# Fitting an antibody to an HTH HARE-type domain

A helix-borne tyrosine, touched by both antibody chains, marked the site on this target, the HTH HARE-type domain of the probable DNA-directed RNA polymerase subunit delta from Pediococcus pentosaceus. Nothing was assayed; all structures and effects on binding were model predictions.

Target: LSMIEVAHAILAKSGEPMAFVDLANAVQSYLDKTDEEFRNRLSQFYTDLNVDGSFISLGENTWGLRTW

Starting antibody Fv: VH: QLQLQESGPGLVKPSETLTLTCTVSGGSISDRDYMWVWIRQPPGKGLEWIGHIVATRNTNYNPSLKSRVTVSVDTSKNQFSLKLNSVAATDTALYYCARLLLEDLHGENIIWGQGTLVTVSS VL: QSALTQPASVSGSPGQSITISCTGTSSDVGYYIDVSWYQQHPGKAPELMIYKDSERPSGVSDRFSGSKSGNTASLTISGLQAEDEADYYCSSFNFGMGQVFGGGTKLTVL

Predicted starting complex, target first:
């Protein structure tokens, strides 16, 4: 699973908006990424959230699903 | 060739709303690869990030300004705008719009506008 | 306030080396965060001197170097020249807060 796919599942399951940092940490934990692997992927994950049509920023870098 | 040009008033009275517009030419405001940014620099002071917008919809604002700031897009005019409410003398600054490539947030591919001076004075 | 902390001013003589520090939280400067450095001469827009903590853009002299240890990034300028007299800003993208800048350091070459 990709980080963006895991992020979608996390948000869908919780039903609540999450700050970027909290969402990213949950994704790292789910995928069991080392800190180095996570560091290398973090910027791309931020980019993917911004450009993916399934996600929407609710302000203050807090993310939810567009379908809500 | 991409260019960014700020426009708006040079003088705004205290407590009023400052509105600035950045016109994009040589590229599209709808391009999802880019972050469209407002930055300011008070005279003799440092740079201050105000806020940005991505994909015409995803905004994020400097927490110190968030209660007063809105960034928006007009795709039909290929423009993005800054609205800053309730201005005070401390909002006097040189205002820049800029474009960052999302995969290069460190600023290597940043394009700056020319800057526009806004003075808040009665 | 939660901005990156830089000394207000530094000075050096031609030919010397100086170092400008930039300190913040781990979310501003730490392991996951790339730090950039900008040079700004009076009346001009900022120019990128260092990105990704230590990388130099094409055209930037190797007299400029960057490093980071813990939550402190450093810009070192060796072989100081009169034209290095300028304001210097560190910057980073805090994934929780957005772009952050240091307050700036005025470098004077005596």
């Amino acid at each position: 699973l990709s980080m963006i796919e895991v992020a979608h599942a996390i948000l869908a399951k919780s039903g609540e908006p999450m700050a970027f940092v909290d969402l990213a940490n949950a994704v790292q934990s789910y995928l069991d990424k080392t800190d180095e692997e996570f560091r290398n992927r973090l910027s791309q994950f931020y980019t993917d959230l911004n450009v993916d049509g399934s996600f929407i920023s609710l302000g203050e870098n807090t993310w939810g699903l567009r379908t809500w | 060739q991409l260019q960014l040009q700020e426009s708006g008033p040079g003088l705004v009275k205290p407590s009023e709303t400052l509105t600035l517009t950045c016109t994009v030419s040589g590229g599209s405001i709808s391009d999802r690869d880019y972050m469209w940014v407002w930055i300011r620099q008070p005279p003799g002071k440092g740079l201050e990030w105000i806020g940005h917008i991505v994909a015409t919809r995803n905004t994020n604002y400097n927490p110190s300004l968030k209660s007063r700031v809105t960034v928006s897009v007009d795709t039909s005019k290929n423009q993005f705008s800054l609205k800053l409410n309730s201005v005070a003398a401390t909002d006097t600054a040189l205002y820049y719009c800029a474009r960052l490539l999302l995969e290069d947030l460190h600023g290597e591919n940043i394009i700056w506008g020319q800057g526009t001076l806004v003075t808040v004075s009665s | 306030q939660s901005a990156l902390t830089q000394p207000a001013s530094v000075s050096g003589s031609p030919g010397q080396s100086i170092t400008i520090s930039c300190t913040g939280t781990s979310s501003d400067v730490g392991y996951y965060i790339d730090v950039s450095w900008y040079q700004q001469h009076p009346g001009k827009a900022p120019e990128l001197m260092i990105y990704k903590d230590s990388e130099r853009p094409s055209g930037v002299s190797d007299r400029f170097s960057g490093s980071k240890s813990g939550n402190t990034a450093s810009l070192t300028i060796s072989g100081l020249q009169a034209e290095d007299e300028a304001d210097y800003y560190c910057s980073s993208f805090n994934f929780g807060m957005g772009q952050v800048f240091g307050g700036g350091t005025k470098l004077t070459v005596l």

Each design was compared with the template, the best binder so far. Binder residues are labelled heavy or light and numbered sequentially along each chain; unlabelled residues belong to the target.

## CDR-L3 and CDR-H2

Light G96->A added a methyl group to a glycine that grazed V21, E60 and N61. With it present, the predicted hold on the target stayed about the same, and the edit was not kept. Alanine still only brushed V21 and E60, apparently finding little to grip.

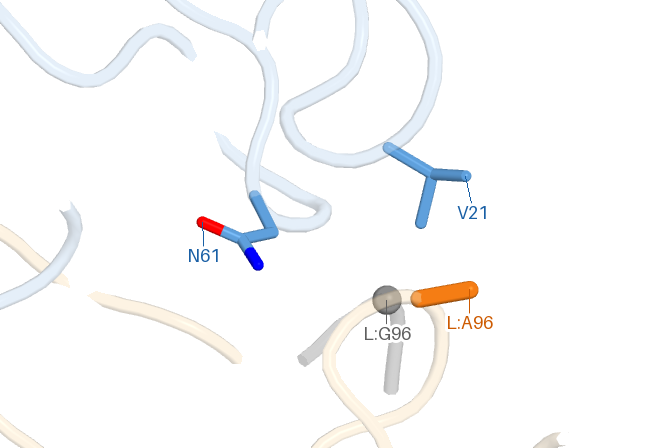
Light G96->A near V21 and N61, with the old side chain gray, the new orange and target residues blue. The close-ups each come from a single predicted structure, whose polar contacts are dashed; the text counts only contacts that most of the models share.

Heavy R57->Y replaced an arginine that hydrogen-bonded to the D52 backbone and lay near R66. This binder was a stronger predicted hit and became the template. Tyrosine rested against I56 and R66, probably exchanging repulsion between positive charges for useful ring packing.

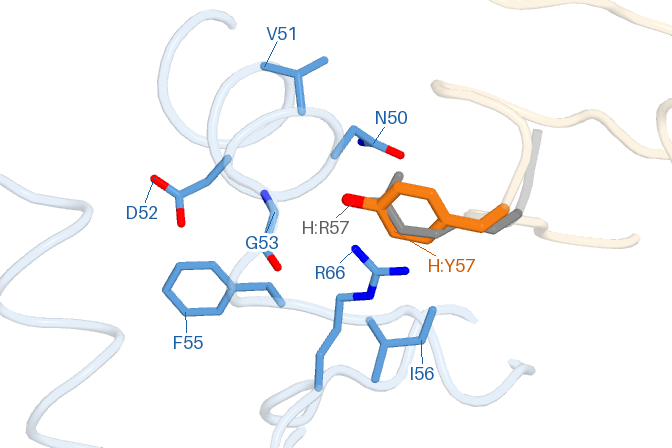
Heavy R57->Y near target D52, I56 and R66.

Next came light F95->I, where phenylalanine had contacted F20, L42, S43 and Y46 while its backbone bonded to N61. It hurt predicted binding badly. Isoleucine reached only F20 and L42, suggesting that a short, branched chain could not span this largely hydrophobic patch.

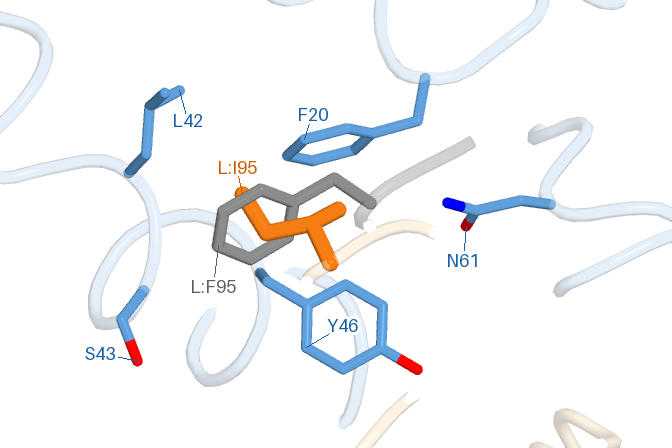
Light F95->I near target F20, L42, S43, Y46 and N61.

## CDR-H2 around N50 and I56

Heavy A55->I enlarged an alanine that just skimmed N50. With isoleucine present, the modelled hold loosened. The new side chain found no lasting partner, and although heavy T56 bonded to the N50 backbone, heavy Y57 left I56 and R66. The bulk may have shifted the loop.

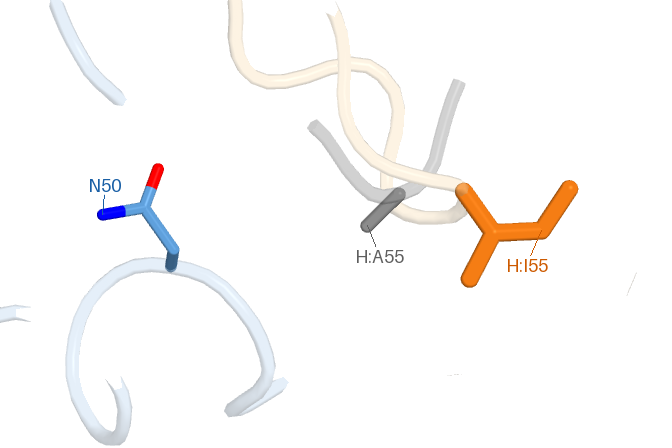
Heavy A55->I near target N50.

Heavy Y57->G removed the ring lying against I56 and R66. The result was a weaker predicted hit than the template. Glycine made no stable contact, and new interactions of heavy T56 with N50, V51 and R66 did not compensate. Tyrosine therefore seemed to offer more than the absence of a charge.

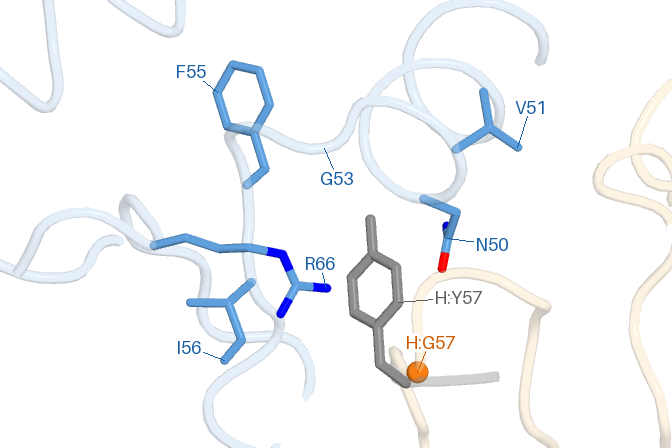
Heavy Y57->G near target N50, V51, I56 and R66.

Heavy V54->Y changed a valine nestled against N50. It hurt computed binding. Tyrosine still met N50, and heavy T56 and heavy N60 gained hydrogen bonds, but heavy Y57 lost its packing, as did heavy R32 at V51. Again, a larger residue probably displaced its neighbours.

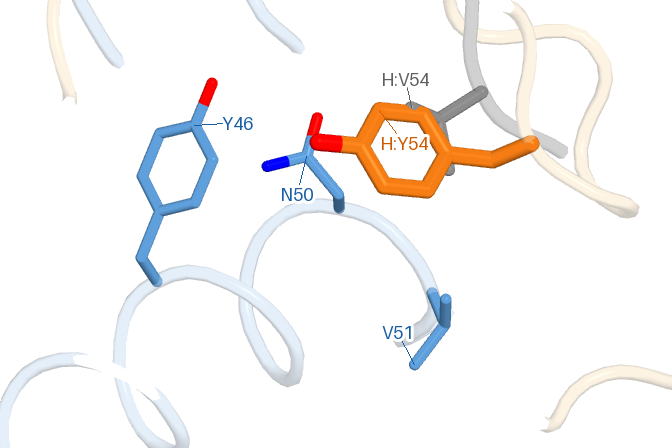
Heavy V54->Y near target Y46, N50 and V51.

Heavy N58->T shortened an asparagine that bonded to the backbones of N50 and S57 and touched I56 and W63. Once threonine was present, the predicted hold loosened sharply. It retained N50 and W63 but lost S57 and I56; among other shifts, heavy Y57 left I56 and heavy K66 lost its salt bridge to E60. Asparagine's amide likely bridged the target backbone in a way threonine could not.

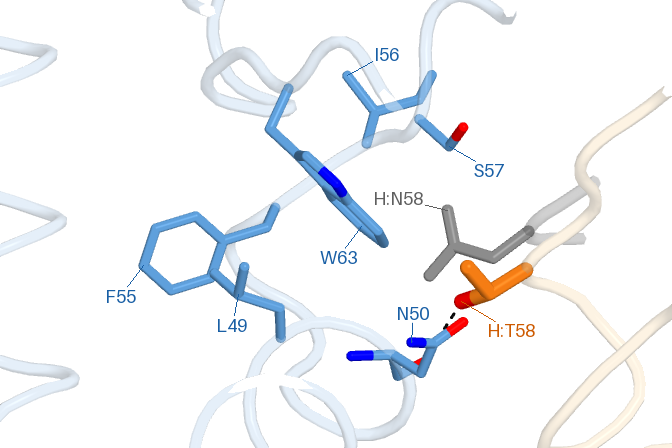
Heavy N58->T near target N50, I56, S57 and W63.

## The helix around Y46 and its neighbouring loops

Heavy L102->T altered a CDR-H3 leucine that met T47 through both its side chain and a backbone hydrogen bond. This binder was a comparable predicted hit, so the template stood. Threonine kept the bond and leaned on V51 instead, apparently an even trade.

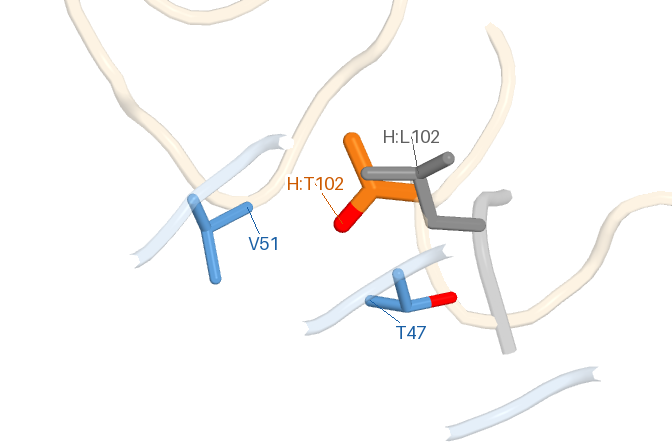
Heavy L102->T near target T47 and V51.

Light F95->L put leucine in place of the ring spanning F20, L42, S43 and Y46. It hurt predicted binding, though less than isoleucine had. Only F20 and L42 stayed in contact, and the backbone bond to N61 disappeared. Hydrophobicity alone seemed insufficient without the ring's breadth.

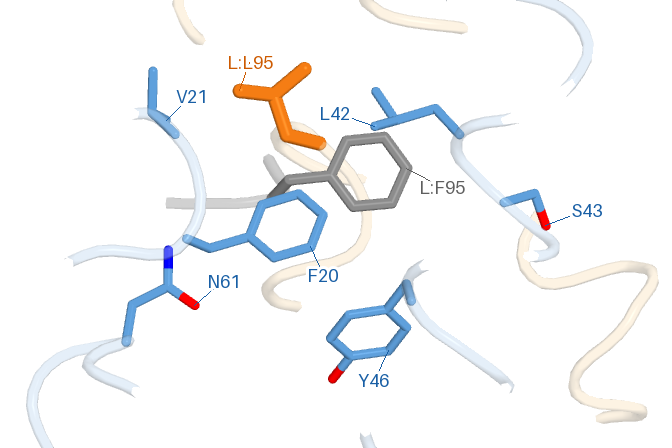
Light F95->L near target F20, L42, S43, Y46 and N61.

Heavy Y57->K placed a positive charge where tyrosine covered I56 and R66. With lysine there, the computed hold weakened. It settled on no target residue, although heavy T56 gained a bond to the N50 backbone. Lysine lacked a flat packing face and was probably unwelcome beside R66.

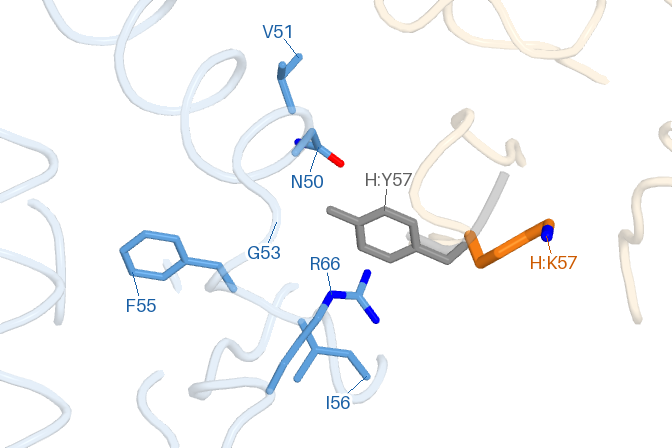
Heavy Y57->K near target N50, I56 and R66.

Heavy E103->N neutralized a glutamate in faint contact with S43 and T47. The binder was predicted to be roughly the template's equal and was not adopted. Asparagine formed a hydrogen bond to Q44, which perhaps only replaced bonds to water.

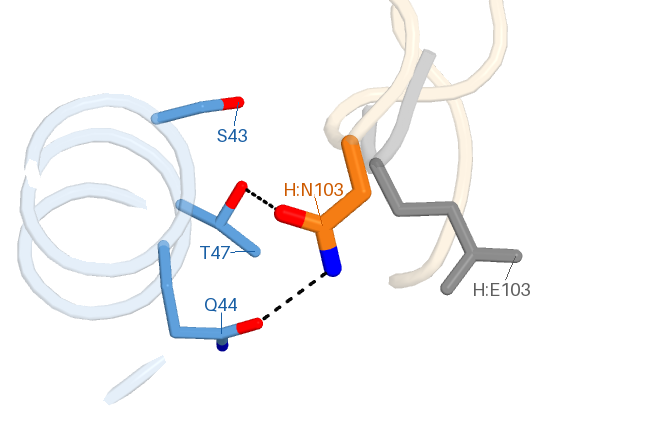
Heavy E103->N near target S43, Q44 and T47.

Then came heavy L102->Y, enlarging the leucine beside T47. It reduced modelled binding. Yet tyrosine preserved the T47 interactions, reached N50 and V51, and hydrogen-bonded to N50. These contacts did not explain the loss, a reminder that touching more of a target need not help.

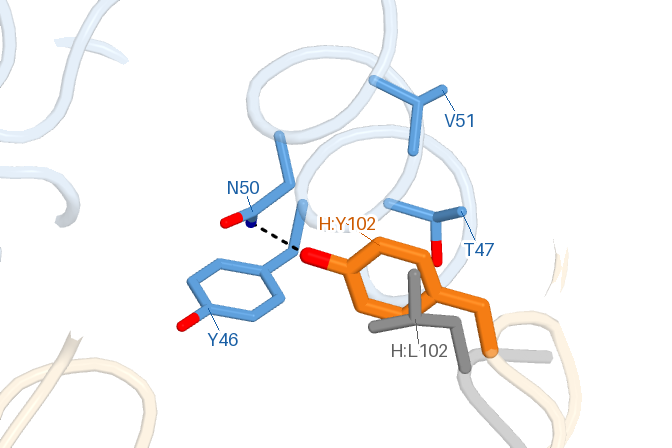
Heavy L102->Y near target T47, N50 and V51.

## CDR-L1 and CDR-L3 around S43 and F20

Light I33->L moved the branch point of a CDR-L1 side chain that scarcely reached R39. With leucine present, the predicted hold tightened greatly, and this design, still carrying heavy R57->Y, became the template. Leucine itself only grazed S43. Farther away, heavy T59 gained backbone-to-backbone hydrogen bonds with S57 and G59, and its side chain bonded to the G59 backbone. Meanwhile light Y31 left R39, and heavy K66 lost its E60 salt bridge. The benefit was probably indirect, from a reseating of the antibody.

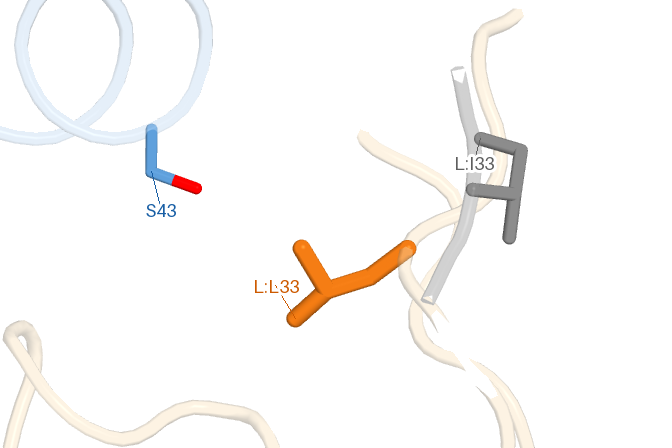
Light I33->L near target S43.

Light F95->I was repeated on this template, where the ring still met F20, L42, S43 and Y46. It gave a far weaker predicted hit. Isoleucine kept all but S43 and gained a backbone bond to N61, but heavy T59 lost its new bonds as heavy K66 returned to E60. The ring's shape may have supported the whole binding orientation.

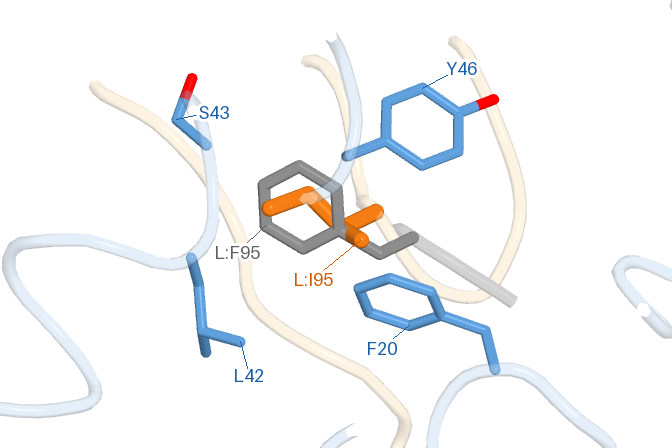
Light F95->I near target F20, L42, S43 and Y46.

Light G96->A also returned, at a glycine now brushing F20 and N61. It hurt predicted binding severely. Alanine skimmed V21, E60 and N61, while the new heavy T59 bonds again gave way to the heavy K66 salt bridge. A methyl group tolerated in the starting design apparently did not suit this arrangement, so an edit's effect could depend on its template.

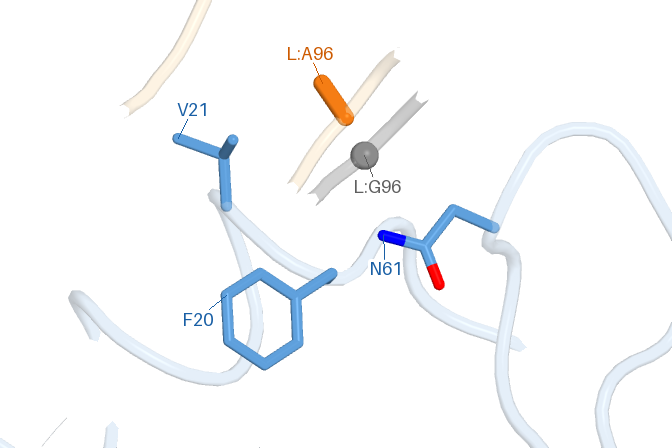
Light G96->A near target F20, V21 and N61.

Light Y31->R replaced a tyrosine that lay against F20, V21 and L42 and hydrogen-bonded to N25. With arginine present, the modelled hold loosened greatly. Arginine made no persistent contact, the new heavy T59 bonds vanished, and heavy K66 rejoined E60. A charged chain was probably a poor substitute for a ring on this nonpolar surface.

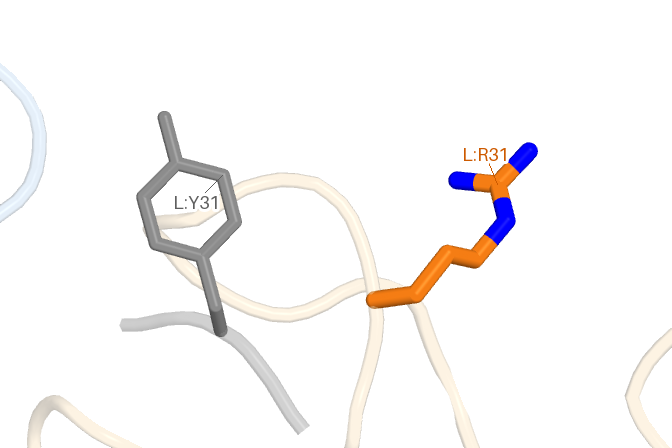
Light Y31->R, with the old binder laid onto the new pose and no target residue close enough to draw.

## The whole interface

The best design combined heavy R57->Y and light I33->L. Its predicted binding was far better than that of the start, with moderate confidence in the modelled interface.

Final design: VH: QLQLQESGPGLVKPSETLTLTCTVSGGSISDRDYMWVWIRQPPGKGLEWIGHIVATYNTNYNPSLKSRVTVSVDTSKNQFSLKLNSVAATDTALYYCARLLLEDLHGENIIWGQGTLVTVSS VL: QSALTQPASVSGSPGQSITISCTGTSSDVGYYLDVSWYQQHPGKAPELMIYKDSERPSGVSDRFSGSKSGNTASLTISGLQAEDEADYYCSSFNFGMGQVFGGGTKLTVL

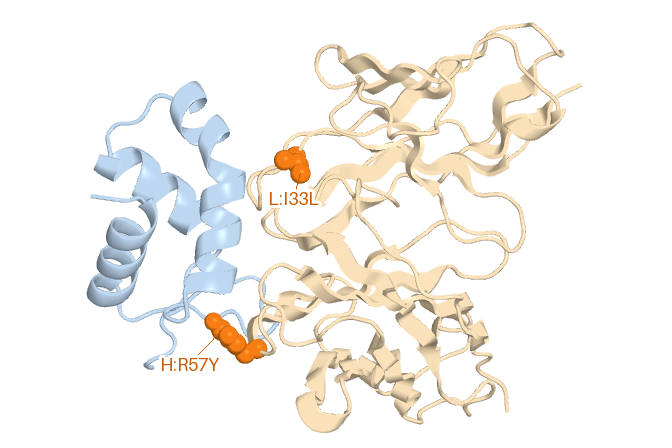
The final complex, with the target pale blue, the binder pale orange and side chains differing from the start as orange spheres.

The predictions favored aromatic rings at light 95 across F20, L42, S43 and Y46, at light 31 beside F20 and V21, and at heavy 57 against I56 and R66. They also favored hydrogen bonds to the target backbone, from asparagine at heavy 58 and, with leucine at light 33, from heavy T59. That arrangement fared better than those restoring the E60 salt bridge, and it preferred glycine at light 96.

Threonine at heavy 102 and asparagine at heavy 103 were tolerated without predicted gain. The changes to avoid were extra bulk at heavy 54, 55 or 102, positive charge facing R66, and aliphatic, charged or absent side chains where the rings had packed.